# Side-chain replacements in a minibinder against a VapC family toxin

The target is a bacterial VapC family toxin from a type II toxin-antitoxin system.

Target sequence: MASTPQAINGYLLDTSVVLAARYEGSANHELVTQWIESHGENPVFVSVVTRGELEFGDECFRIKHRSESPLPSDELTADYEVLLVSDDAAEAYGKLRAIIFAERAPTLFAKSVRGRSMADLVDEITDRKLSIQENDLWLVSVAMAHNLIFVTVDKAGGMDTIVTVAQYESQTIFL

Starting minibinder sequence: QIALLKTKEDAEAFYEYLKKKAEKEPDAKEMAEAVAKSMEKNAGFNYVTIPLSGFSEEVQEKFMSYLKEAMR

Predicted starting complex, target first:
Amino acid sequence: MASTPQAINGYLLDTSVVLAARYEGSANHELVTQWIESHGENPVFVSVVTRGELEFGDECFRIKHRSESPLPSDELTADYEVLLVSDDAAEAYGKLRAIIFAERAPTLFAKSVRGRSMADLVDEITDRKLSIQENDLWLVSVAMAHNLIFVTVDKAGGMDTIVTVAQYESQTIFL
Amino acid sequence: QIALLKTKEDAEAFYEYLKKKAEKEPDAKEMAEAVAKSMEKNAGFNYVTIPLSGFSEEVQEKFMSYLKEAMR
């Protein structure tokens, strides 16, 4: 049975999209810039999770070079409304994380998953690391909680798995 | 509010559906024009998003109802 179309509240940008838009040397810069020109008149959001990832980069730069980052994180996100992690996003995250363990690591799931790292999870069907990053899981969960189109340039590293298990392909754009 | 059509083919089919509806439903003409504009604006991508904020809430609901019917 096909899913019922519903009206969508806007877009949520993955961290990789925010970075590609700001760095002219990025492989995806032109594609993301074209996307923004075509869609930026609609509500476009970033998550506080993305703000945190960008702040980590700023602090790494500061420590390594003993100077401020030339492109501070607050300037990178200045054009977007920043969404906090809501209770609805937390509920989506918990459900999604549990389902990923249950479907992709059922033997481990049968024992205990408390304290297990999602980044090191091995898919028991393929015997390969899923390479799922917790922050990506949060980002998809925020998009689901706010009924947003999730926009990413990242088809590797487990993002495709997250979107598939969440059944969110119909509201995800892989640029 | 935004409507998302994951393929250009779905957008073209919906556009043709709306053109047929426009023979009897005045709102469907403006809906078809919005879809056509969005298909042009999204020509560089493999999907089409259609902003609905230019329509009243009643017309947005009608738009989504037609979309559900067209995409069955």
């Amino acid at each position: 049975m096909a899913s019922t179309p519903q009206a969508i509240n806007g877009y949520l940008l993955d961290t990789s999209v925010v970075l590609a838009a700001r760095y002219e040397g990025s492989a995806n810069h032109e594609l993301v810039t074209q996307w923004i020109e075509s869609h930026g008149e609609n509500p476009v959001f970033v998550s506080v999770v993305t703000r945190g990832e960008l702040e980590f980069g700023d602090e790494c730069f500061r420590i390594k070079h003993r100077s401020e980052s030339p492109l501070p994180s607050d300037e990178l996100t200045a054009d977007y409304e920043v969404l906090l992690v809501s209770d609805d996003a937390a509920e989506a995250y918990g459900k999604l994380r549990a389902i990923i363990f249950a479907e992709r690591a059922p033997t481990l799931f049968a024992k205990s998953v408390r304290g297990r790292s999602m980044a090191d999870l091995v898919d028991e069907i393929t015997d390969r690391k899923l390479s799922i990053q917790e922050n990506d899981l949060w980002l998809v969960s925020v998009a689901m909680a706010h009924n947003l189109i999730f926009v990413t340039v990242d088809k590797a590293g487990g993002m495709d798995t997250i979107v598939t298990v969440a059944q969110y392909e119909s509201q995800t754009i892989f640029l | 509010q935004i409507a998302l059509l994951k393929t250009k083919e779905d957008a073209e089919a919906f556009y043709e559906y709306l053109k047929k509806k426009a023979e009897k439903e005045p709102d469907a003409k403006e809906m078809a024009e919005a879809v056509a504009k969005s298909m042009e604006k999204n020509a560089g991508f493999n999907y089409v998003t259609i902003p609905l904020s230019g329509f009243s809430e009643e017309v947005q609901e009608k738009f989504m109802s037609y979309l559900k019917e067209a995409m069955r």

All structures and binding outcomes described here are computed, and none has been measured.

## p.Tyr47Leu and p.Thr49Leu

With leucine at binder positions 47 and 49, the variant is predicted to bind far worse than its parent, the starting design. In the parent, loop residue Tyr47 hydrogen-bonds to target Trp35 and rests against His39 and Ile173, while Thr49, in the second strand, hydrogen-bonds to target Tyr11. The variant cannot be placed reliably, but losing the hydroxyl groups behind those bonds is a plausible cause.

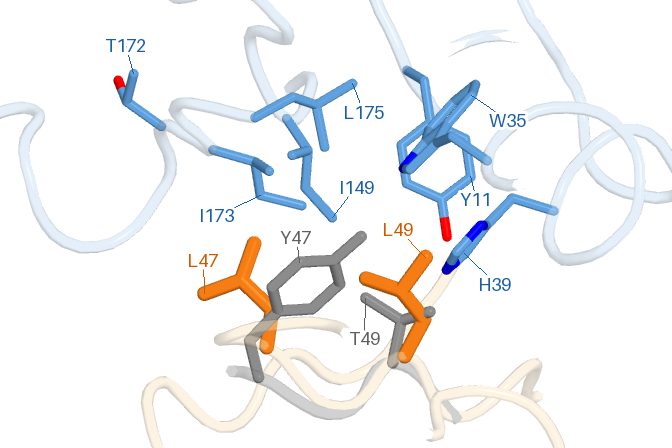
p.Tyr47Leu and p.Thr49Leu overlaid on the parent pose near target Tyr11, Trp35 and His39, with old side chains gray, new ones orange and target residues blue. Only one of the repeated predictions is pictured each time, with dashes for its possible hydrogen bonds; the text counts only contacts that most of the models share.

## p.Lys6Glu and p.Lys68Ile

These replacements are predicted to destabilize the complex. Binder loop residue Lys6 donates hydrogen bonds to the backbone of target Glu169 and Thr172, which glutamate cannot do; only the contact with target Ser170 survives. In the binder's third helix, Ile68 still meets target Pro5 but loses Thr4. Either loss could contribute.

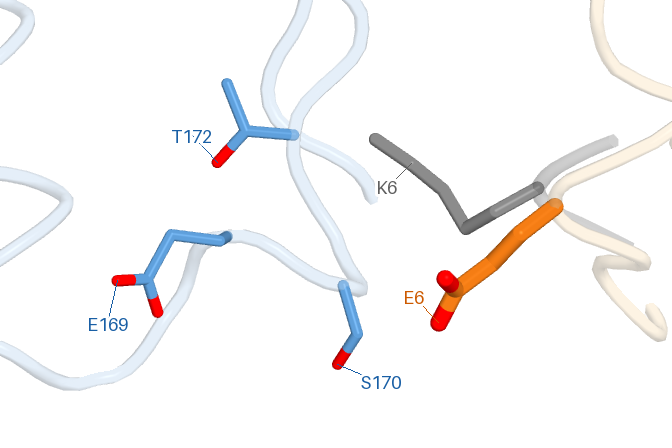
p.Lys6Glu beside target Glu169, Ser170 and Thr172.

## p.Phe45Trp and p.Met64Phe

The variant carrying Trp45 and Phe64 is expected to be a much weaker binder. The parent's loop residue Phe45 lies against target Gln34, Trp35, His39 and Leu175, and its third-helix Met64 covers target Pro5, Gln6 and Ala7. Bulkier rings may not fit these surfaces, although no dependable pose is available to show a clash.

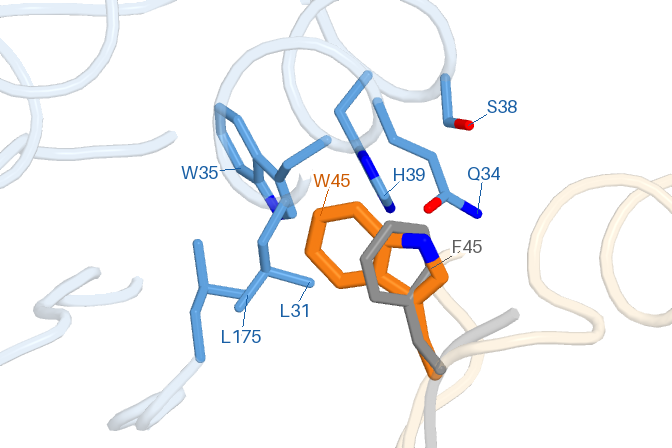
p.Phe45Trp overlaid on the parent pose near target Gln34, Trp35, His39 and Leu175.

## p.Pro51Ser and p.Lys68Tyr

Together, Ser51 and Tyr68 are predicted to destabilize the complex greatly. Ser51, in the binder's second strand, gains a hydrogen bond to target Asn42, which proline only grazes. However, Tyr68 keeps target Pro5 without Thr4, and binder Tyr47 no longer leans on target His39. These modest changes do not readily explain so large a decline.

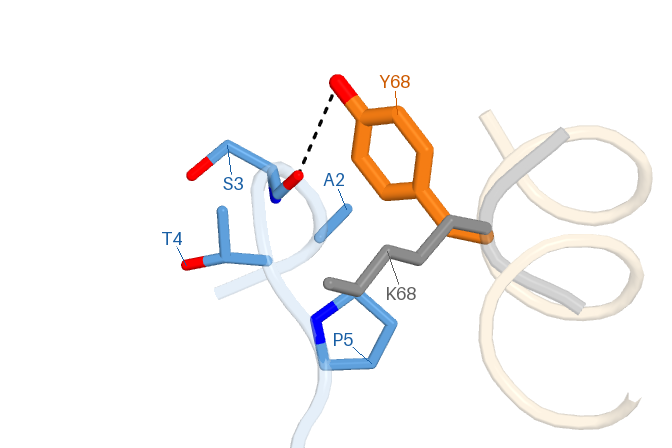
p.Lys68Tyr beside target Ala2 through Pro5.

## p.Gln1Met, p.Ile2Leu and p.Phe45Trp

Combining Met1, Leu2 and Trp45 gives a variant predicted to bind far worse, with no well-defined pose. The parent's Gln1 hydrogen-bonds to target Asn9 and the Ile8 backbone. Binder Ile2, in the first strand, pairs its backbone with target Ile8 and nestles against Gly10, Tyr11 and Asn42. Methionine removes a polar amide and leucine moves a branch point, either of which might disturb this region. Trp45 again accompanies a decline, but is not tested alone.

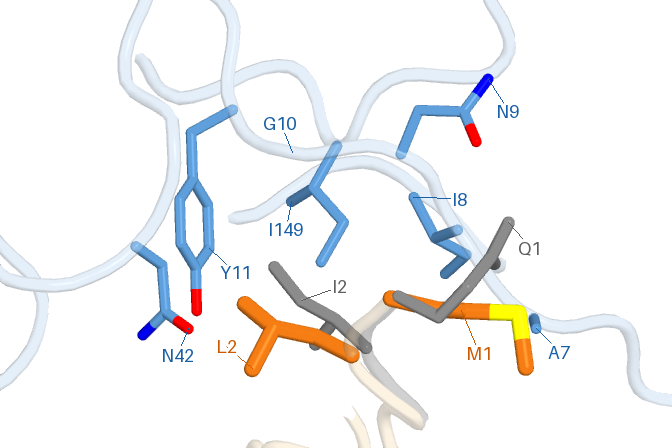
p.Gln1Met and p.Ile2Leu overlaid on the parent pose along target Ala7 through Tyr11.

## p.Gln1Asn, p.Ile2Val and p.Lys6Glu

With Asn1, Val2 and Glu6, the design is expected to be a far weaker binder. Its placement is uncertain. Shorter side chains at positions 1 and 2 may reach target Asn9 and Tyr11 less well, compounding the loss of hydrogen bonds seen earlier with Glu6.

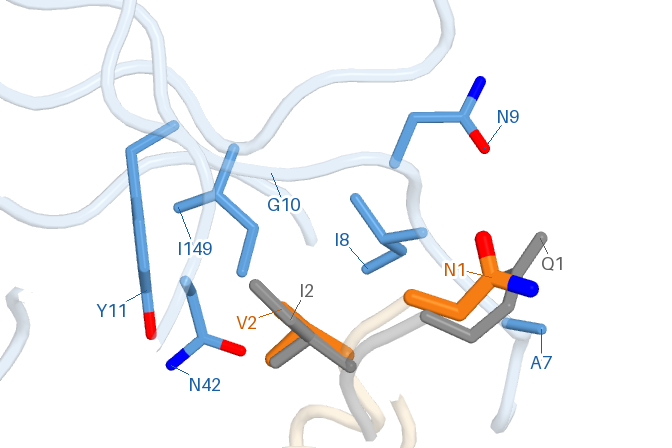
p.Gln1Asn and p.Ile2Val near target Ile8, Asn9 and Tyr11.

## p.Phe45Tyr and p.Leu67His

This pair is predicted to destabilize the complex severely. Tyrosine adds a hydroxyl to the binder ring beside target Trp35 and His39, and histidine replaces a third-helix leucine that touches target Pro5. Both introduce polarity at nonpolar contacts, which could carry a desolvation cost, but the new contacts cannot be assigned with confidence.

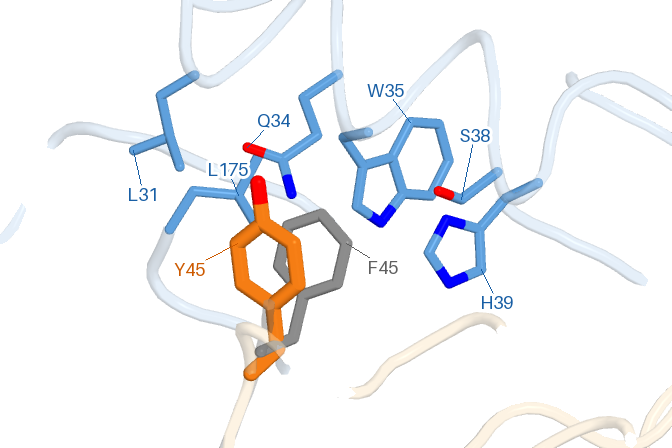
p.Phe45Tyr overlaid on the parent pose near target Gln34, Trp35 and His39.

## p.Ile2Val and p.Asn42Tyr

A binder with Val2 and Tyr42 is predicted to bind much worse, and it adopts no convincing pose. Valine trims the side chain facing target Ile8 and Tyr11. Tyrosine replaces the binder's own Asn42, a second-helix residue that hydrogen-bonds to target His39, and may be too long to preserve that bond.

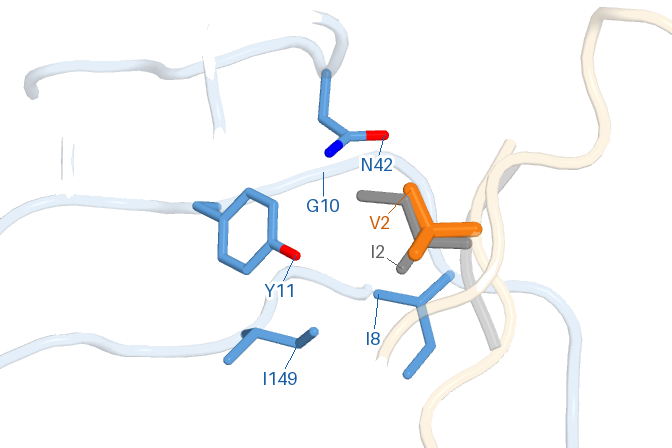
p.Ile2Val among target Ile8, Gly10, Tyr11, Asn42 and Ile149.

## p.Gln1Gly, p.Tyr47Glu and p.Lys68Arg

With Gly1, Glu47 and Arg68, the variant is predicted to bind better and becomes the parent. Arg68 retains contact with target Thr4 and Pro5 and adds a hydrogen bond to the Pro5 backbone, a natural role for a guanidinium group. Glu47 keeps target Ile173 but gives up Trp35 and His39, and binder Thr49 now hydrogen-bonds to that histidine. Gly1 only brushes target Ala7 and Ile8, and binder Phe45 loses target Leu175. The new bonds may outweigh these losses, but no single replacement can be credited.

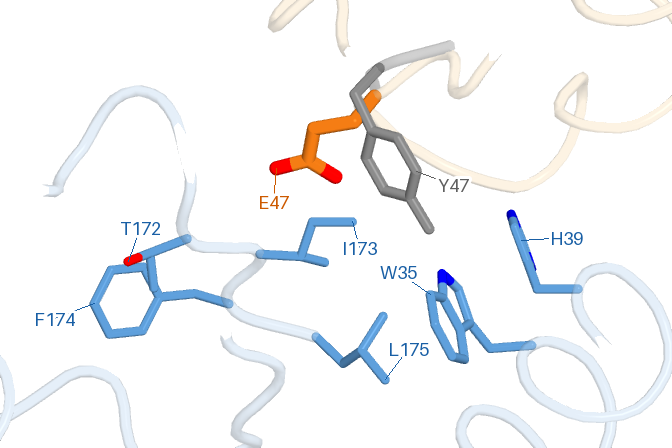
p.Tyr47Glu near target Trp35, His39 and Ile173.

## p.Leu4Phe and p.Met64Leu

Introducing Phe4 and Leu64 is predicted to destabilize the new parent's complex greatly. Binder Leu4, in the first strand, sits against target Ile149 and Gln171, where a ring may be too large. Branched leucine may also follow target Pro5 through Ala7 less closely than flexible Met64 does. Without a trustworthy pose, both explanations remain tentative.

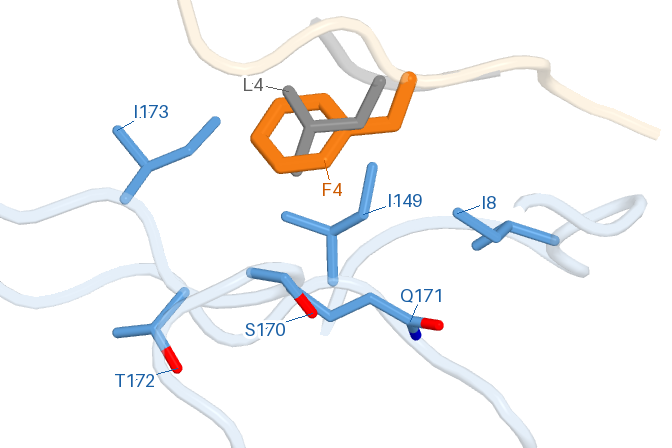
p.Leu4Phe near target Ile8, Ile149 and Gln171.

## p.Gly1Gln and p.Pro51Ser

Restoring Gln1 and introducing Ser51 is predicted to stabilize the complex, and both replacements are carried forward. Gln1 regains contact with target Ala7 and a hydrogen bond to Asn9. Ser51 lies against target Glu41 and hydrogen-bonds to target Asn42, both scarcely reached by proline. Binder Ser53 also bonds to that asparagine, while binder Ile2 and Leu67 gain contact with target Ile149 and Pro5, respectively. The earlier decline with Ser51 may therefore reflect Tyr68 or the different parent.

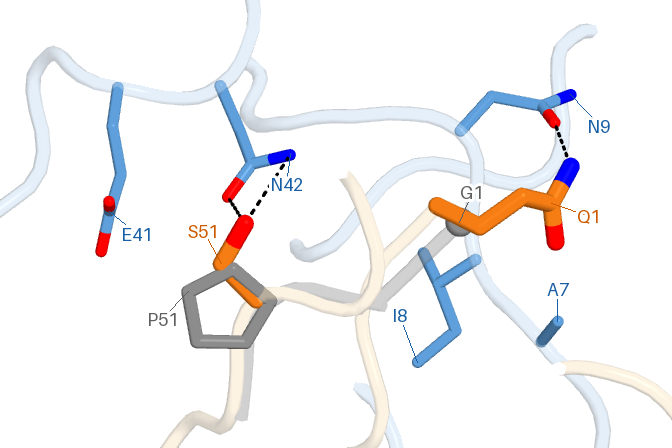
p.Gly1Gln and p.Pro51Ser with target Ala7, Asn9, Glu41 and Asn42.

## p.Glu47Gln, p.Leu52Phe and p.Ser53Ala

These loop replacements yield what is expected to be a weaker binder. Gln47 touches target Ile173 as glutamate does, and Phe52 reaches target Ala7, whereas leucine has no consistent partner. Ala53 lacks serine's hydroxyl and loses the bond to target Asn42. That loss, or the removal of charge at position 47, may outweigh the added packing.

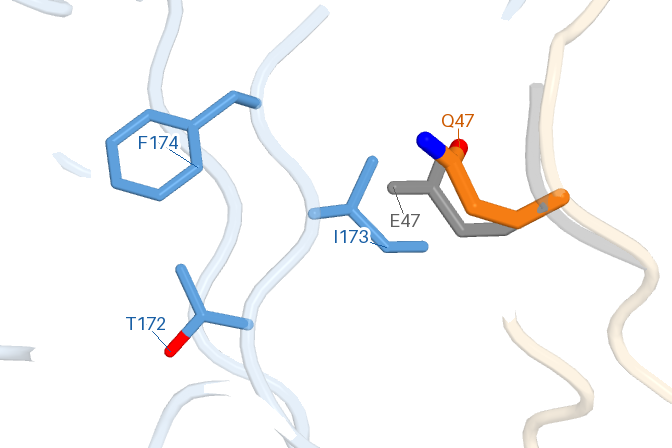
p.Glu47Gln beside target Thr172, Ile173 and Phe174.

## p.Gln1Phe and p.Glu47Trp

The variant with Phe1 and Trp47 is predicted to bind far worse. Phe1 loses target Ala7 and Asn9, and Trp47 meets target Pro43 instead of Ile173. The whole binder shifts, separating its Lys6 from the backbone of target Glu169 and Thr172, and its Phe45 from target Gln34. The parent's arrangement appears unable to accommodate this aromatic pair.

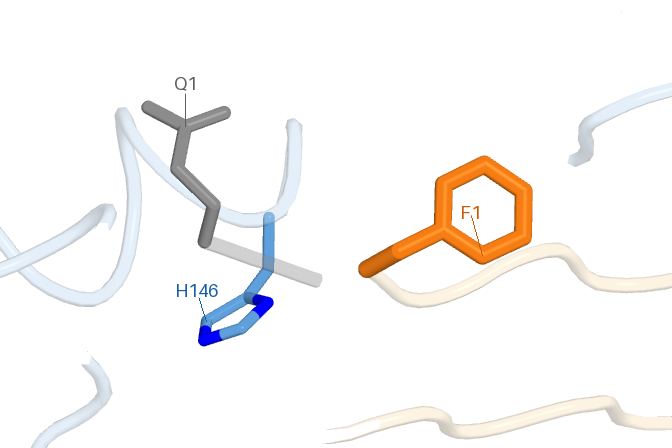
p.Gln1Phe with target His146, the parent binder overlaid on the variant's pose.

## p.Glu47Asn, p.Leu52Ile and p.Leu67Arg

Jointly, Asn47, Ile52 and Arg67 are predicted to destabilize the complex severely, leaving the pose unresolved. Asparagine shortens the side chain that reaches target Ile173, and arginine brings charge to a nonpolar contact with target Pro5. Binder Leu52 has no persistent target contact, so any effect there may be indirect.

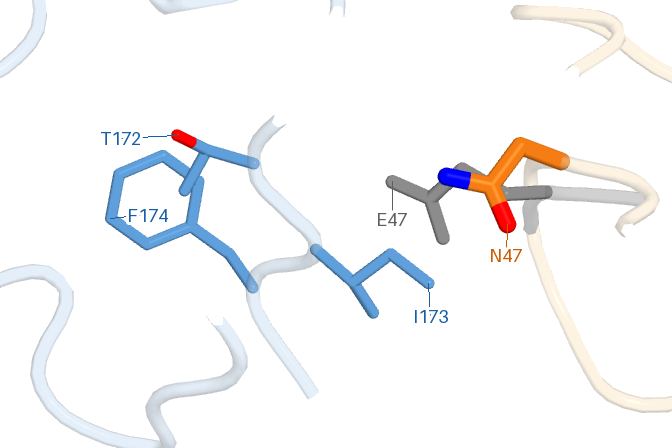
p.Glu47Asn overlaid on the parent pose beside target Thr172, Ile173 and Phe174.

## p.Ile2Phe and p.Glu47Trp

With Phe2 and Trp47, the variant is expected to be a much weaker binder. The parent's Ile2 fits among target Ile8, Gly10, Tyr11, Asn42 and Ile149, where a ring could strain the adjoining backbone pairing. Tryptophan may likewise be too bulky beside target Ile173. No reliable pose emerges to distinguish these possibilities.

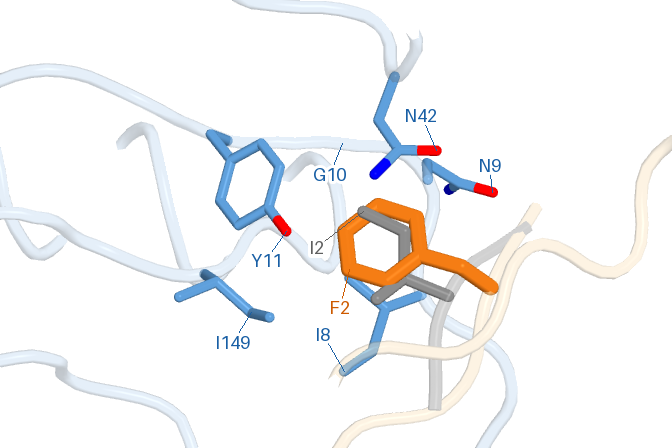
p.Ile2Phe among target Ile8, Gly10, Tyr11, Asn42 and Ile149.

## The design with p.Tyr47Glu, p.Pro51Ser and p.Lys68Arg

The best design carries these three replacements, with Gln1 restored. It is predicted to bind far better than the starting design, and its interface is modelled with confidence.

Final sequence: QIALLKTKEDAEAFYEYLKKKAEKEPDAKEMAEAVAKSMEKNAGFNEVTISLSGFSEEVQEKFMSYLREAMR

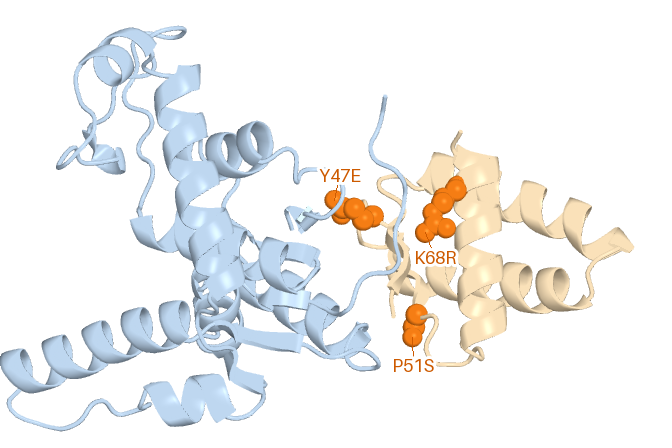
The final complex, with the target pale blue, the binder pale orange and its replaced side chains Glu47, Ser51 and Arg68 as orange spheres.

The predictions favor closely fitted nonpolar side chains on the binder: Ile2 and Leu4 around target Ile149, Phe45 against the target helix bearing Trp35, and Met64, Leu67 and Met71 around target Pro5.

They also favor well-placed polar groups. Binder Gln1 bonds to target Asn9, Lys6 and Arg68 to the target backbone, and Ser51 and Ser53 to target Asn42. Binder Asn42 and Thr49 engage target His39, with Thr49 also bonding to target Tyr11, and binder Lys41 forms a salt bridge with target Glu41. Position 47 accepts glutamate beside target Ile173.

Variants predicted to bind worse include those with new or larger aromatic groups at binder positions 1, 2, 4, 42, 45, 47, 64 or 68, valine or leucine at 2, glutamate at 6, polar residues at 67, or no hydroxyl at 49 or 53. Because every variant combines replacements, these are patterns to avoid rather than established effects of single residues.